User: Which surface of Salinicoccus pyridoxamine 5'-phosphate oxidase does this nanobody cover?

Target: METKKLMDEIDLILHTSKVGTMSTSSSPTVSEYMTYYIKDYALYTETEKNSPIISGIEHNPLVQITLGSDEQSDNHLEIMGETEVVTDREIIDWLAQEKGPLTVAADMVMLKIMALKVKLVGE

Starting nanobody: EVQLVESGGGVVQPGGSLRLSCAASGFTFGSYTMYWYRQAAGIERELIASISDDGDTDYADSVKGRFTISRDNSENTMYLQMNSLRAEDTGLYYCVKLSISRLSSRVYELPFHWGQGTLVTVSS

Predicted complex (target, then binder):
Amino acid sequence: METKKLMDEIDLILHTSKVGTMSTSSSPTVSEYMTYYIKDYALYTETEKNSPIISGIEHNPLVQITLGSDEQSDNHLEIMGETEVVTDREIIDWLAQEKGPLTVAADMVMLKIMALKVKLVGE
Amino acid sequence: EVQLVESGGGVVQPGGSLRLSCAASGFTFGSYTMYWYRQAAGIERELIASISDDGDTDYADSVKGRFTISRDNSENTMYLQMNSLRAEDTGLYYCVKLSISRLSSRVYELPFHWGQGTLVTVSS
Repeated sequence: METKKLMDEIDLILHTSKVGTMSTSSSPTVSEYMTYYIKDYALYTETEKNSPIISGIEHNPLVQITLGSDEQSDNHLEIMGETEVVTDREIIDWLAQEKGPLTVAADMVMLKIMALKVKLVGE
Repeated sequence: EVQLVESGGGVVQPGGSLRLSCAASGFTFGSYTMYWYRQAAGIERELIASISDDGDTDYADSVKGRFTISRDNSENTMYLQMNSLRAEDTGLYYCVKLSISRLSSRVYELPFHWGQGTLVTVSS
């Protein structure tokens, strides 16, 4: 039951905090604010194919993501994850529904981030 | 040390069945949610089933109705019964555990632990 309460808190932050910072593990480190969509403890996002994020993950697919709830709650998530390019048609279609019309353009890359470790941080 | 060892993979014809096992050690097995993931060649890893410490289960739509996850806490073992197998079920199947560590009064760390995987091949 303690485990369930913690997972519910994580799930709440994941589903209410759509924007967060992604930082690459490359040299130099690249950071970008991104919009995330959540499914099955994986985060999905898109960025331009020419983004420095794409160059960074080509060298090292590990990324750090920070997602906050709001300033008053002080709870946030720090997520270490491994990036993969999205190729599954069902996932692409799901993302299109979540984003609305025109969710994938020719110049955009969709990324899946598999969480390797989640840190729940309160103040 | 957390260890997760998958077994039961093999070659089977479409429509066949397999039962996978995940032998767990190094932690209090009954206290954790356990997961099955799979990965086909050249494709990202997919969560296919989960079972909570209370026994609640969840399934990906692609396997719902065909696969059944279960656990035997007395044997520290999780299972995946796979029925009505299809070619698209071919892949490496991983047992996964989510750990929880309290680092301070307000900080928790939740690492994922992965087994090495067991290969399932569905071909005629």

Advisor: It covers an exposed strand edge and the neighbouring helix. Its CDR3 loop forms backbone hydrogen bonds with target Leu116, Val118, Leu120 and Gly122, and rests hydrophobic side chains on the helix at Leu6, Met7 and Ile10. From the binder's framework, Arg45 forms salt bridges with target Glu82 and Glu84. Numbering is sequential along each chain. All structures, gains, losses and ties here are computed, not measured.

User: Is T33I/L98M likely to make the binder stickier?

Advisor: No, likely less sticky. Binder Thr33 in CDR1 starts without a steady partner, while Leu98 in CDR3 touches target Met7. The variant cannot be placed reliably, so contacts offer no explanation.

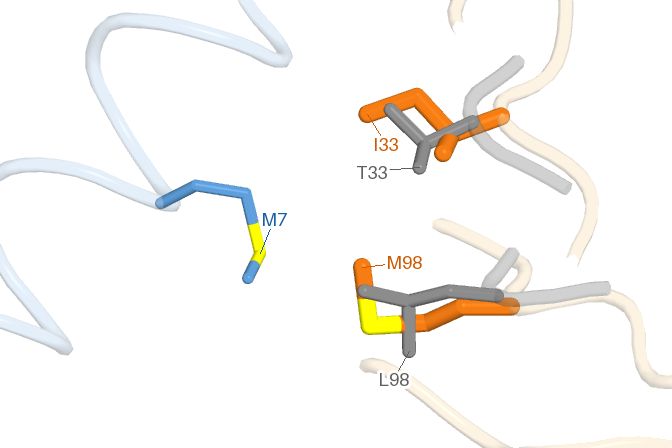
T33I/L98M near target Met7, with old side chains gray, new ones orange and target residues blue. Here and below, any dashes link polar atoms that lie close in one sampled model; some don't hold up in repeat predictions, and the text doesn't count them.

User: Is T33I alone worse than the starting design?

Advisor: Yes, it's predicted to be worse. Swapping threonine's hydroxyl for a larger, nonpolar group is enough to leave the binding position uncertain. The start remains the running best.

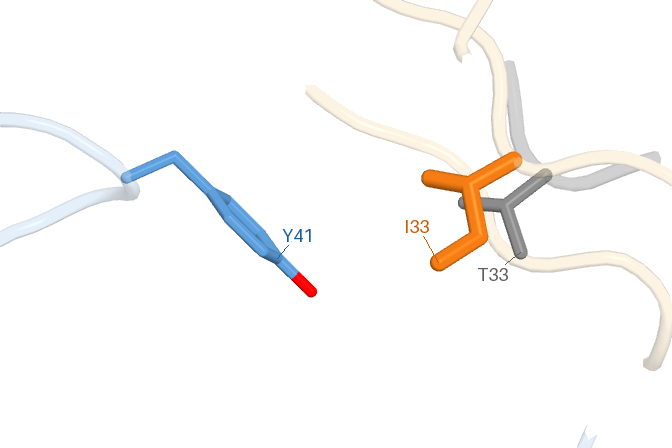
T33I with target Tyr41.

User: Estimate whether F112M improves, impairs or maintains binding.

Advisor: It likely impairs it. Binder Phe112 lies against target Ala115 and Leu116, pairing backbones with the latter. Methionine yields no dependable arrangement, suggesting that a rigid ring steadies this end of CDR3 better than a flexible chain.

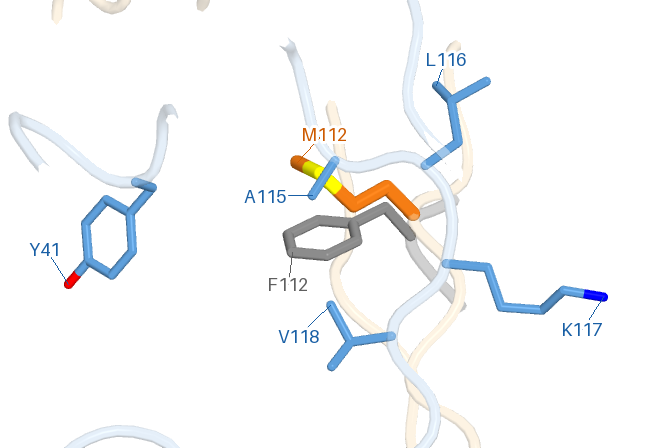
F112M with target Tyr41 and Ala115 through Val118.

User: Would T33I/P111V hurt how the binder sticks?

Advisor: No, it's predicted to help, and it becomes the running best. Binder Ile33 now reaches target Met7, as does binder Leu110. Val111 keeps proline's contact with target Lys117, although binder Glu109 loses its salt bridge there. Since T33I alone hurts, P111V makes the difference in this pairing, perhaps because valine suits an extended strand better than proline.

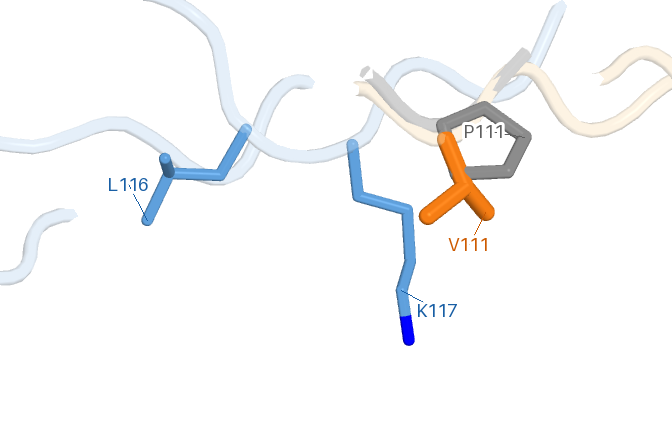
P111V beside target Leu116 and Lys117.

User: Is S31R/I33T likely to make that design stickier?

Advisor: No, likely less sticky. Binder Ser31 grazes target Thr3, whereas Arg31 finds no lasting partner, and restoring Thr33 gives up target Met7. That lost hydrophobic contact is a plausible cause, but this step doesn't separate the substitutions.

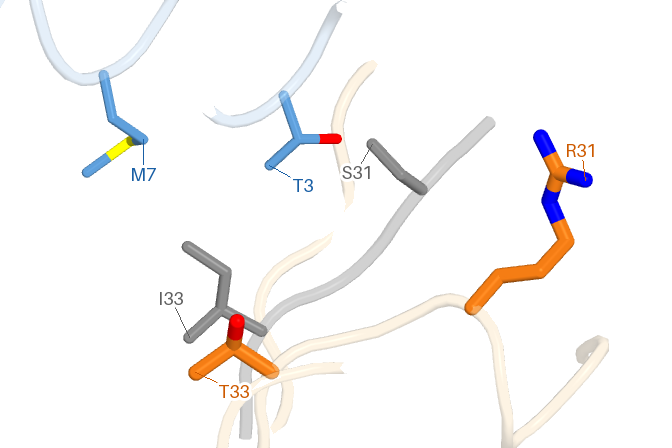
S31R/I33T with target Thr3 and Met7.

User: Is D53S/V111M worse than the running best?

Advisor: Yes, it's computed to be worse. In CDR2, Ser53 loses aspartate's faint touch on target Thr3. Binder Met111 still meets target Lys117, but binder Ile33 leaves target Met7, and framework Glu44 loses its hydrogen bond to target Thr87. Either substitution could be responsible.

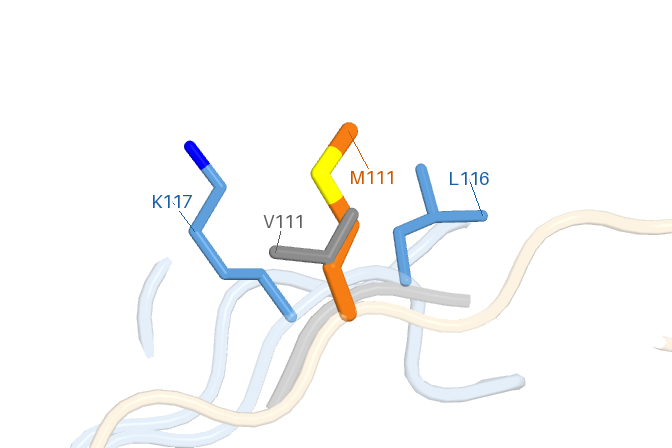
V111M beside target Leu116 and Lys117.

User: Does Y108F improve, impair or maintain binding?

Advisor: It likely impairs it. Without the hydroxyl, this CDR3 residue still touches target Leu6 and pairs with the backbone of Leu120. Binder Ile33 loses target Met7, but the local contacts don't explain the drop.

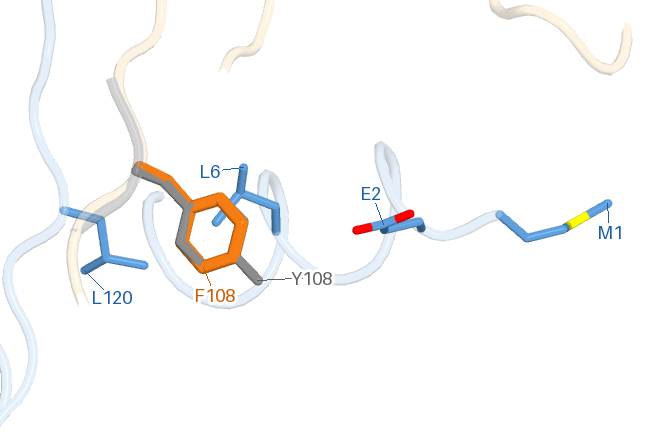
Y108F with target Met1, Glu2, Leu6 and Leu120.

User: Would V107A/Y108I hurt binding?

Advisor: No, likely no real effect, so the running best stays. Binder Ile108 extends beyond target Leu6 to Met7, Ile10 and Leu120, while the smaller Ala107 gives up target Val121. Binder Ile33 and Leu98 both lose target Met7, so the hydrophobic gains and losses may cancel.

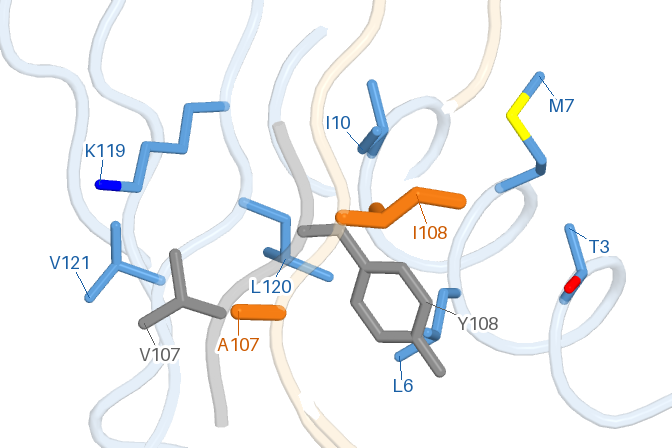
V107A/Y108I with target Leu6, Met7, Ile10, Leu120 and Val121.

User: Is L110W likely to make the binder stickier?

Advisor: No, likely less sticky. Binder Leu110 sits between the target's helix and strand, against Met7, Ile10 and Val118. Tryptophan keeps those and adds target Leu6 and Leu120. Its bulk may fit this space poorly despite touching more residues.

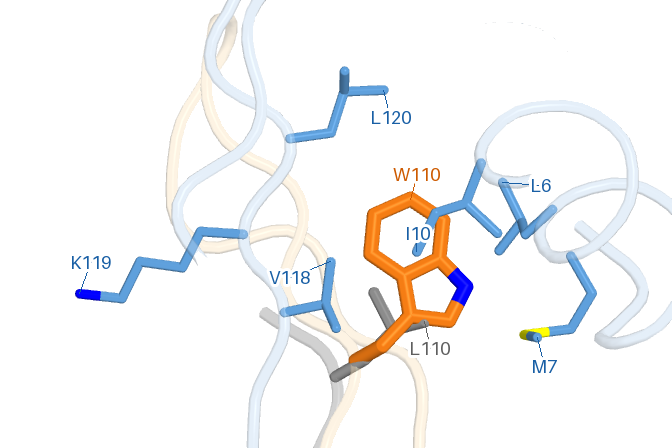
L110W among target Leu6, Met7, Ile10, Val118 and Leu120.

User: Is Y108W/L110H worse than the running best?

Advisor: Yes, it's expected to be worse. The backbone pairing survives, but binder Trp108 loses target Leu6, and His110 trades target Met7 and Ile10 for Leu6 and Leu120. Binder Ile33 and Leu98 also leave Met7. A polar histidine may suit this oily patch badly, though tryptophan could contribute too.

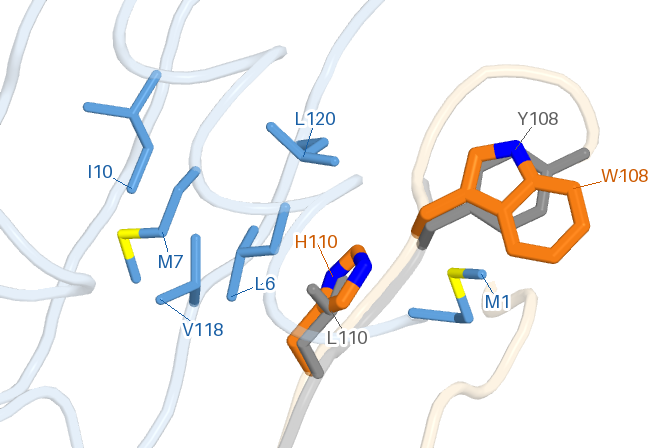
Y108W/L110H with target Leu6, Met7, Ile10, Val118 and Leu120.

User: Estimate whether S105P/R106T improves, impairs or maintains binding.

Advisor: It likely maintains it, and neither substitution is kept. CDR3 position 105 has no steady partner either way. Binder Thr106 loses arginine's contact with target Glu123 but retains the backbone bond to Gly122, which may matter more than the side chain.

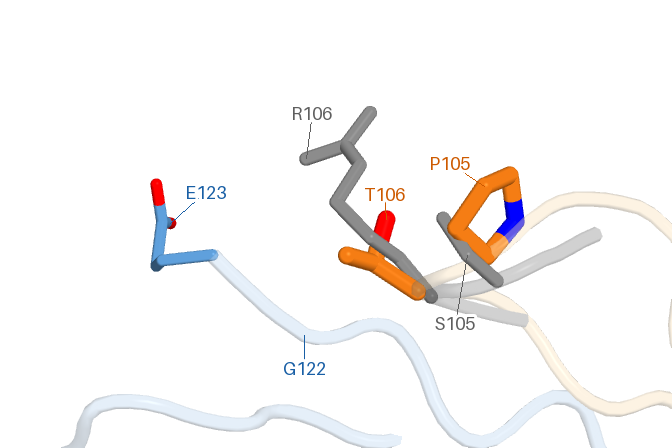
S105P/R106T beside target Gly122 and Glu123.

User: Would Y32F/L98M hurt how the binder sticks?

Advisor: No, it's predicted to help, and both substitutions carry forward. CDR1 position 32 makes no lasting target contact with either ring. Binder Met98 touches target Met7 just as leucine does. Its flexibility might allow a closer fit, but the contacts don't reveal which substitution helps.

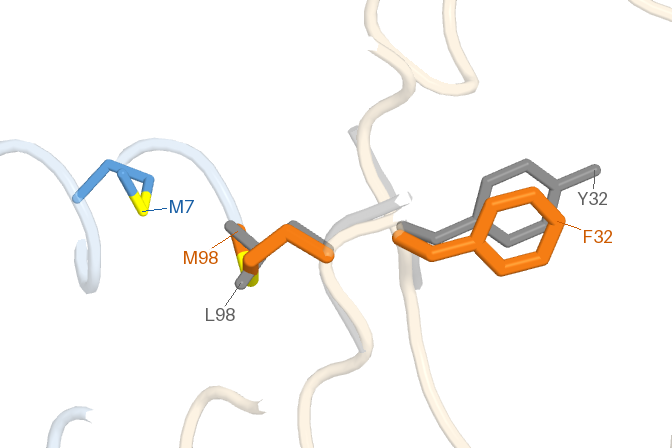
Y32F/L98M with target Met7.

User: Is F29Y likely to make this design stickier?

Advisor: Yes, likely stickier, making it the running best. Neither ring at this CDR1 position holds onto the target. Elsewhere, binder Leu110 shifts from target Leu6 toward Val118, and binder Glu44 loses a hydrogen bond to target Thr87. The added hydroxyl may act indirectly through loop shape, but the cause is unclear.

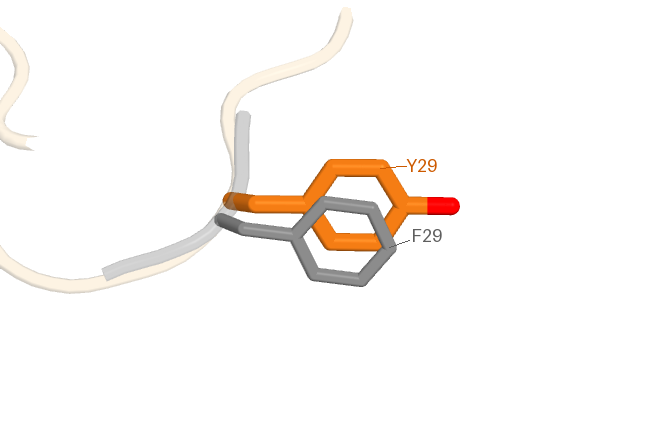
F29Y, with no target residue close enough to draw.

User: Is the S31R variant worse than the running best?

Advisor: No, they're predicted to be comparable, so serine stays. Binder Ser31 now hydrogen-bonds to target Thr3, and arginine keeps such a bond while also leaning on that residue. This hints that I33T causes the earlier S31R/I33T loss, though the surrounding sequence differs.

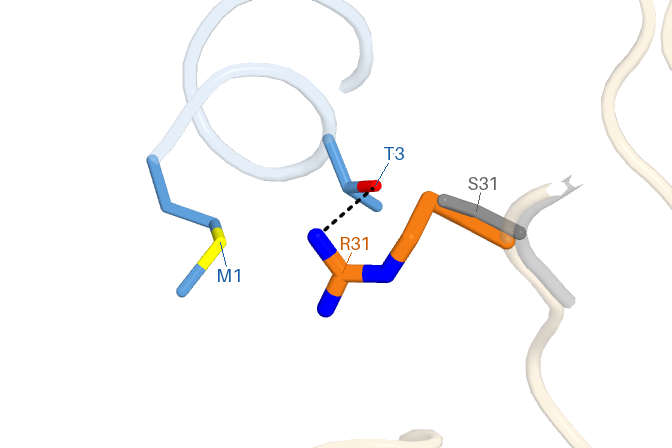
S31R near target Met1 and Thr3.

User: Does R106W/L110R improve, impair or maintain binding?

Advisor: It likely impairs it severely, and the binder is modelled in a different position. Both residues lose their backbone bonds to the target. Binder Trp106 moves to a patch including target Asp11, Leu14 and Tyr41, while Arg110 touches target Leu62 and forms a salt bridge with Glu82. Burying a charge in leucine's hydrophobic site is probably costly, although neither substitution is tested alone.

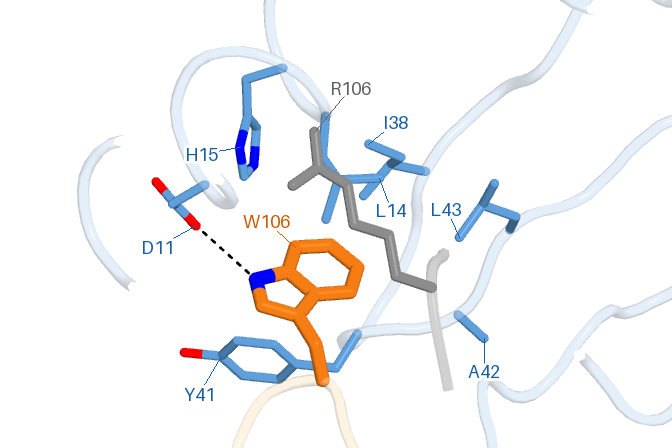
R106W, with the old binder laid onto the new pose, near target Asp11, Leu14, His15, Ile38 and Tyr41.

User: Would Y108V/F112Y hurt binding?

Advisor: No, likely no real effect, and the running best stands. Binder Val108 still touches target Leu6, Tyr112 still covers target Ala115 and Leu116, and both keep their backbone bonds. That fits a preference for a ring at binder position 112, while position 108 can do without one in this pairing.

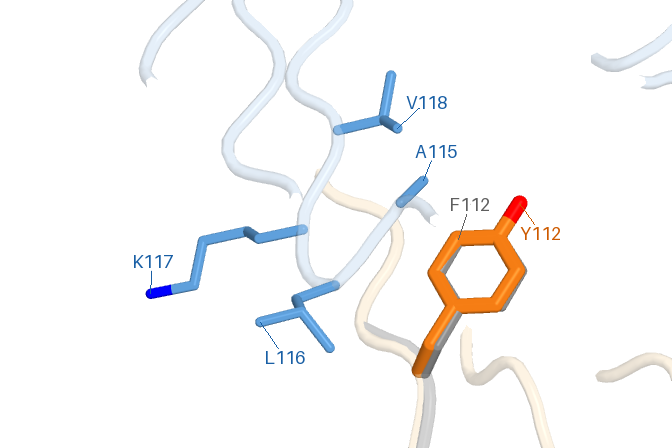
F112Y beside target Ala115 through Val118.

User: Which design is best overall, and what does this target want from a binder?

Advisor: The best carries F29Y/Y32F/T33I/L98M/P111V. It is predicted to bind far better than the start, with a confidently modelled interface.

Its sequence: EVQLVESGGGVVQPGGSLRLSCAASGFTYGSFIMYWYRQAAGIERELIASISDDGDTDYADSVKGRFTISRDNSENTMYLQMNSLRAEDTGLYYCVKMSISRLSSRVYELVFHWGQGTLVTVSS

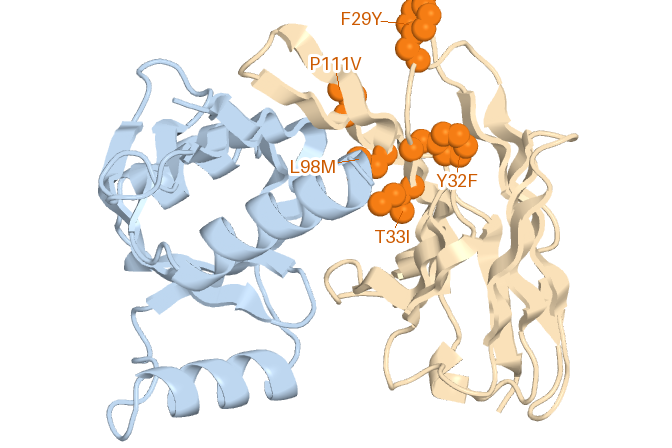
The final complex, with the target pale blue, the binder pale orange and the substituted side chains as orange spheres.

The predictions favor a CDR3 that pairs with the target's strand edge through the backbones of binder positions 106, 108, 110 and 112. Along it, they favor leucine at 110, valine at 111 and an aromatic ring at 112. Position 108 suits tyrosine and tolerates isoleucine or valine in the pairs tried.

Around target Met7, they favor hydrophobic side chains, supplied by binder Ile33, Met98 and Leu110, though isoleucine at 33 hurts on its own. Binder Tyr29 appears to help indirectly, and Phe32 is supported only together with Met98. In the framework, Arg45 meets target Glu82 and Glu84, while Tyr37 and Trp114 cover target Met114, but no step tests these.

They disfavor phenylalanine at binder position 108, methionine at 112 and tryptophan at 110. Polar or charged residues at 110 also look risky, judging from paired substitutions.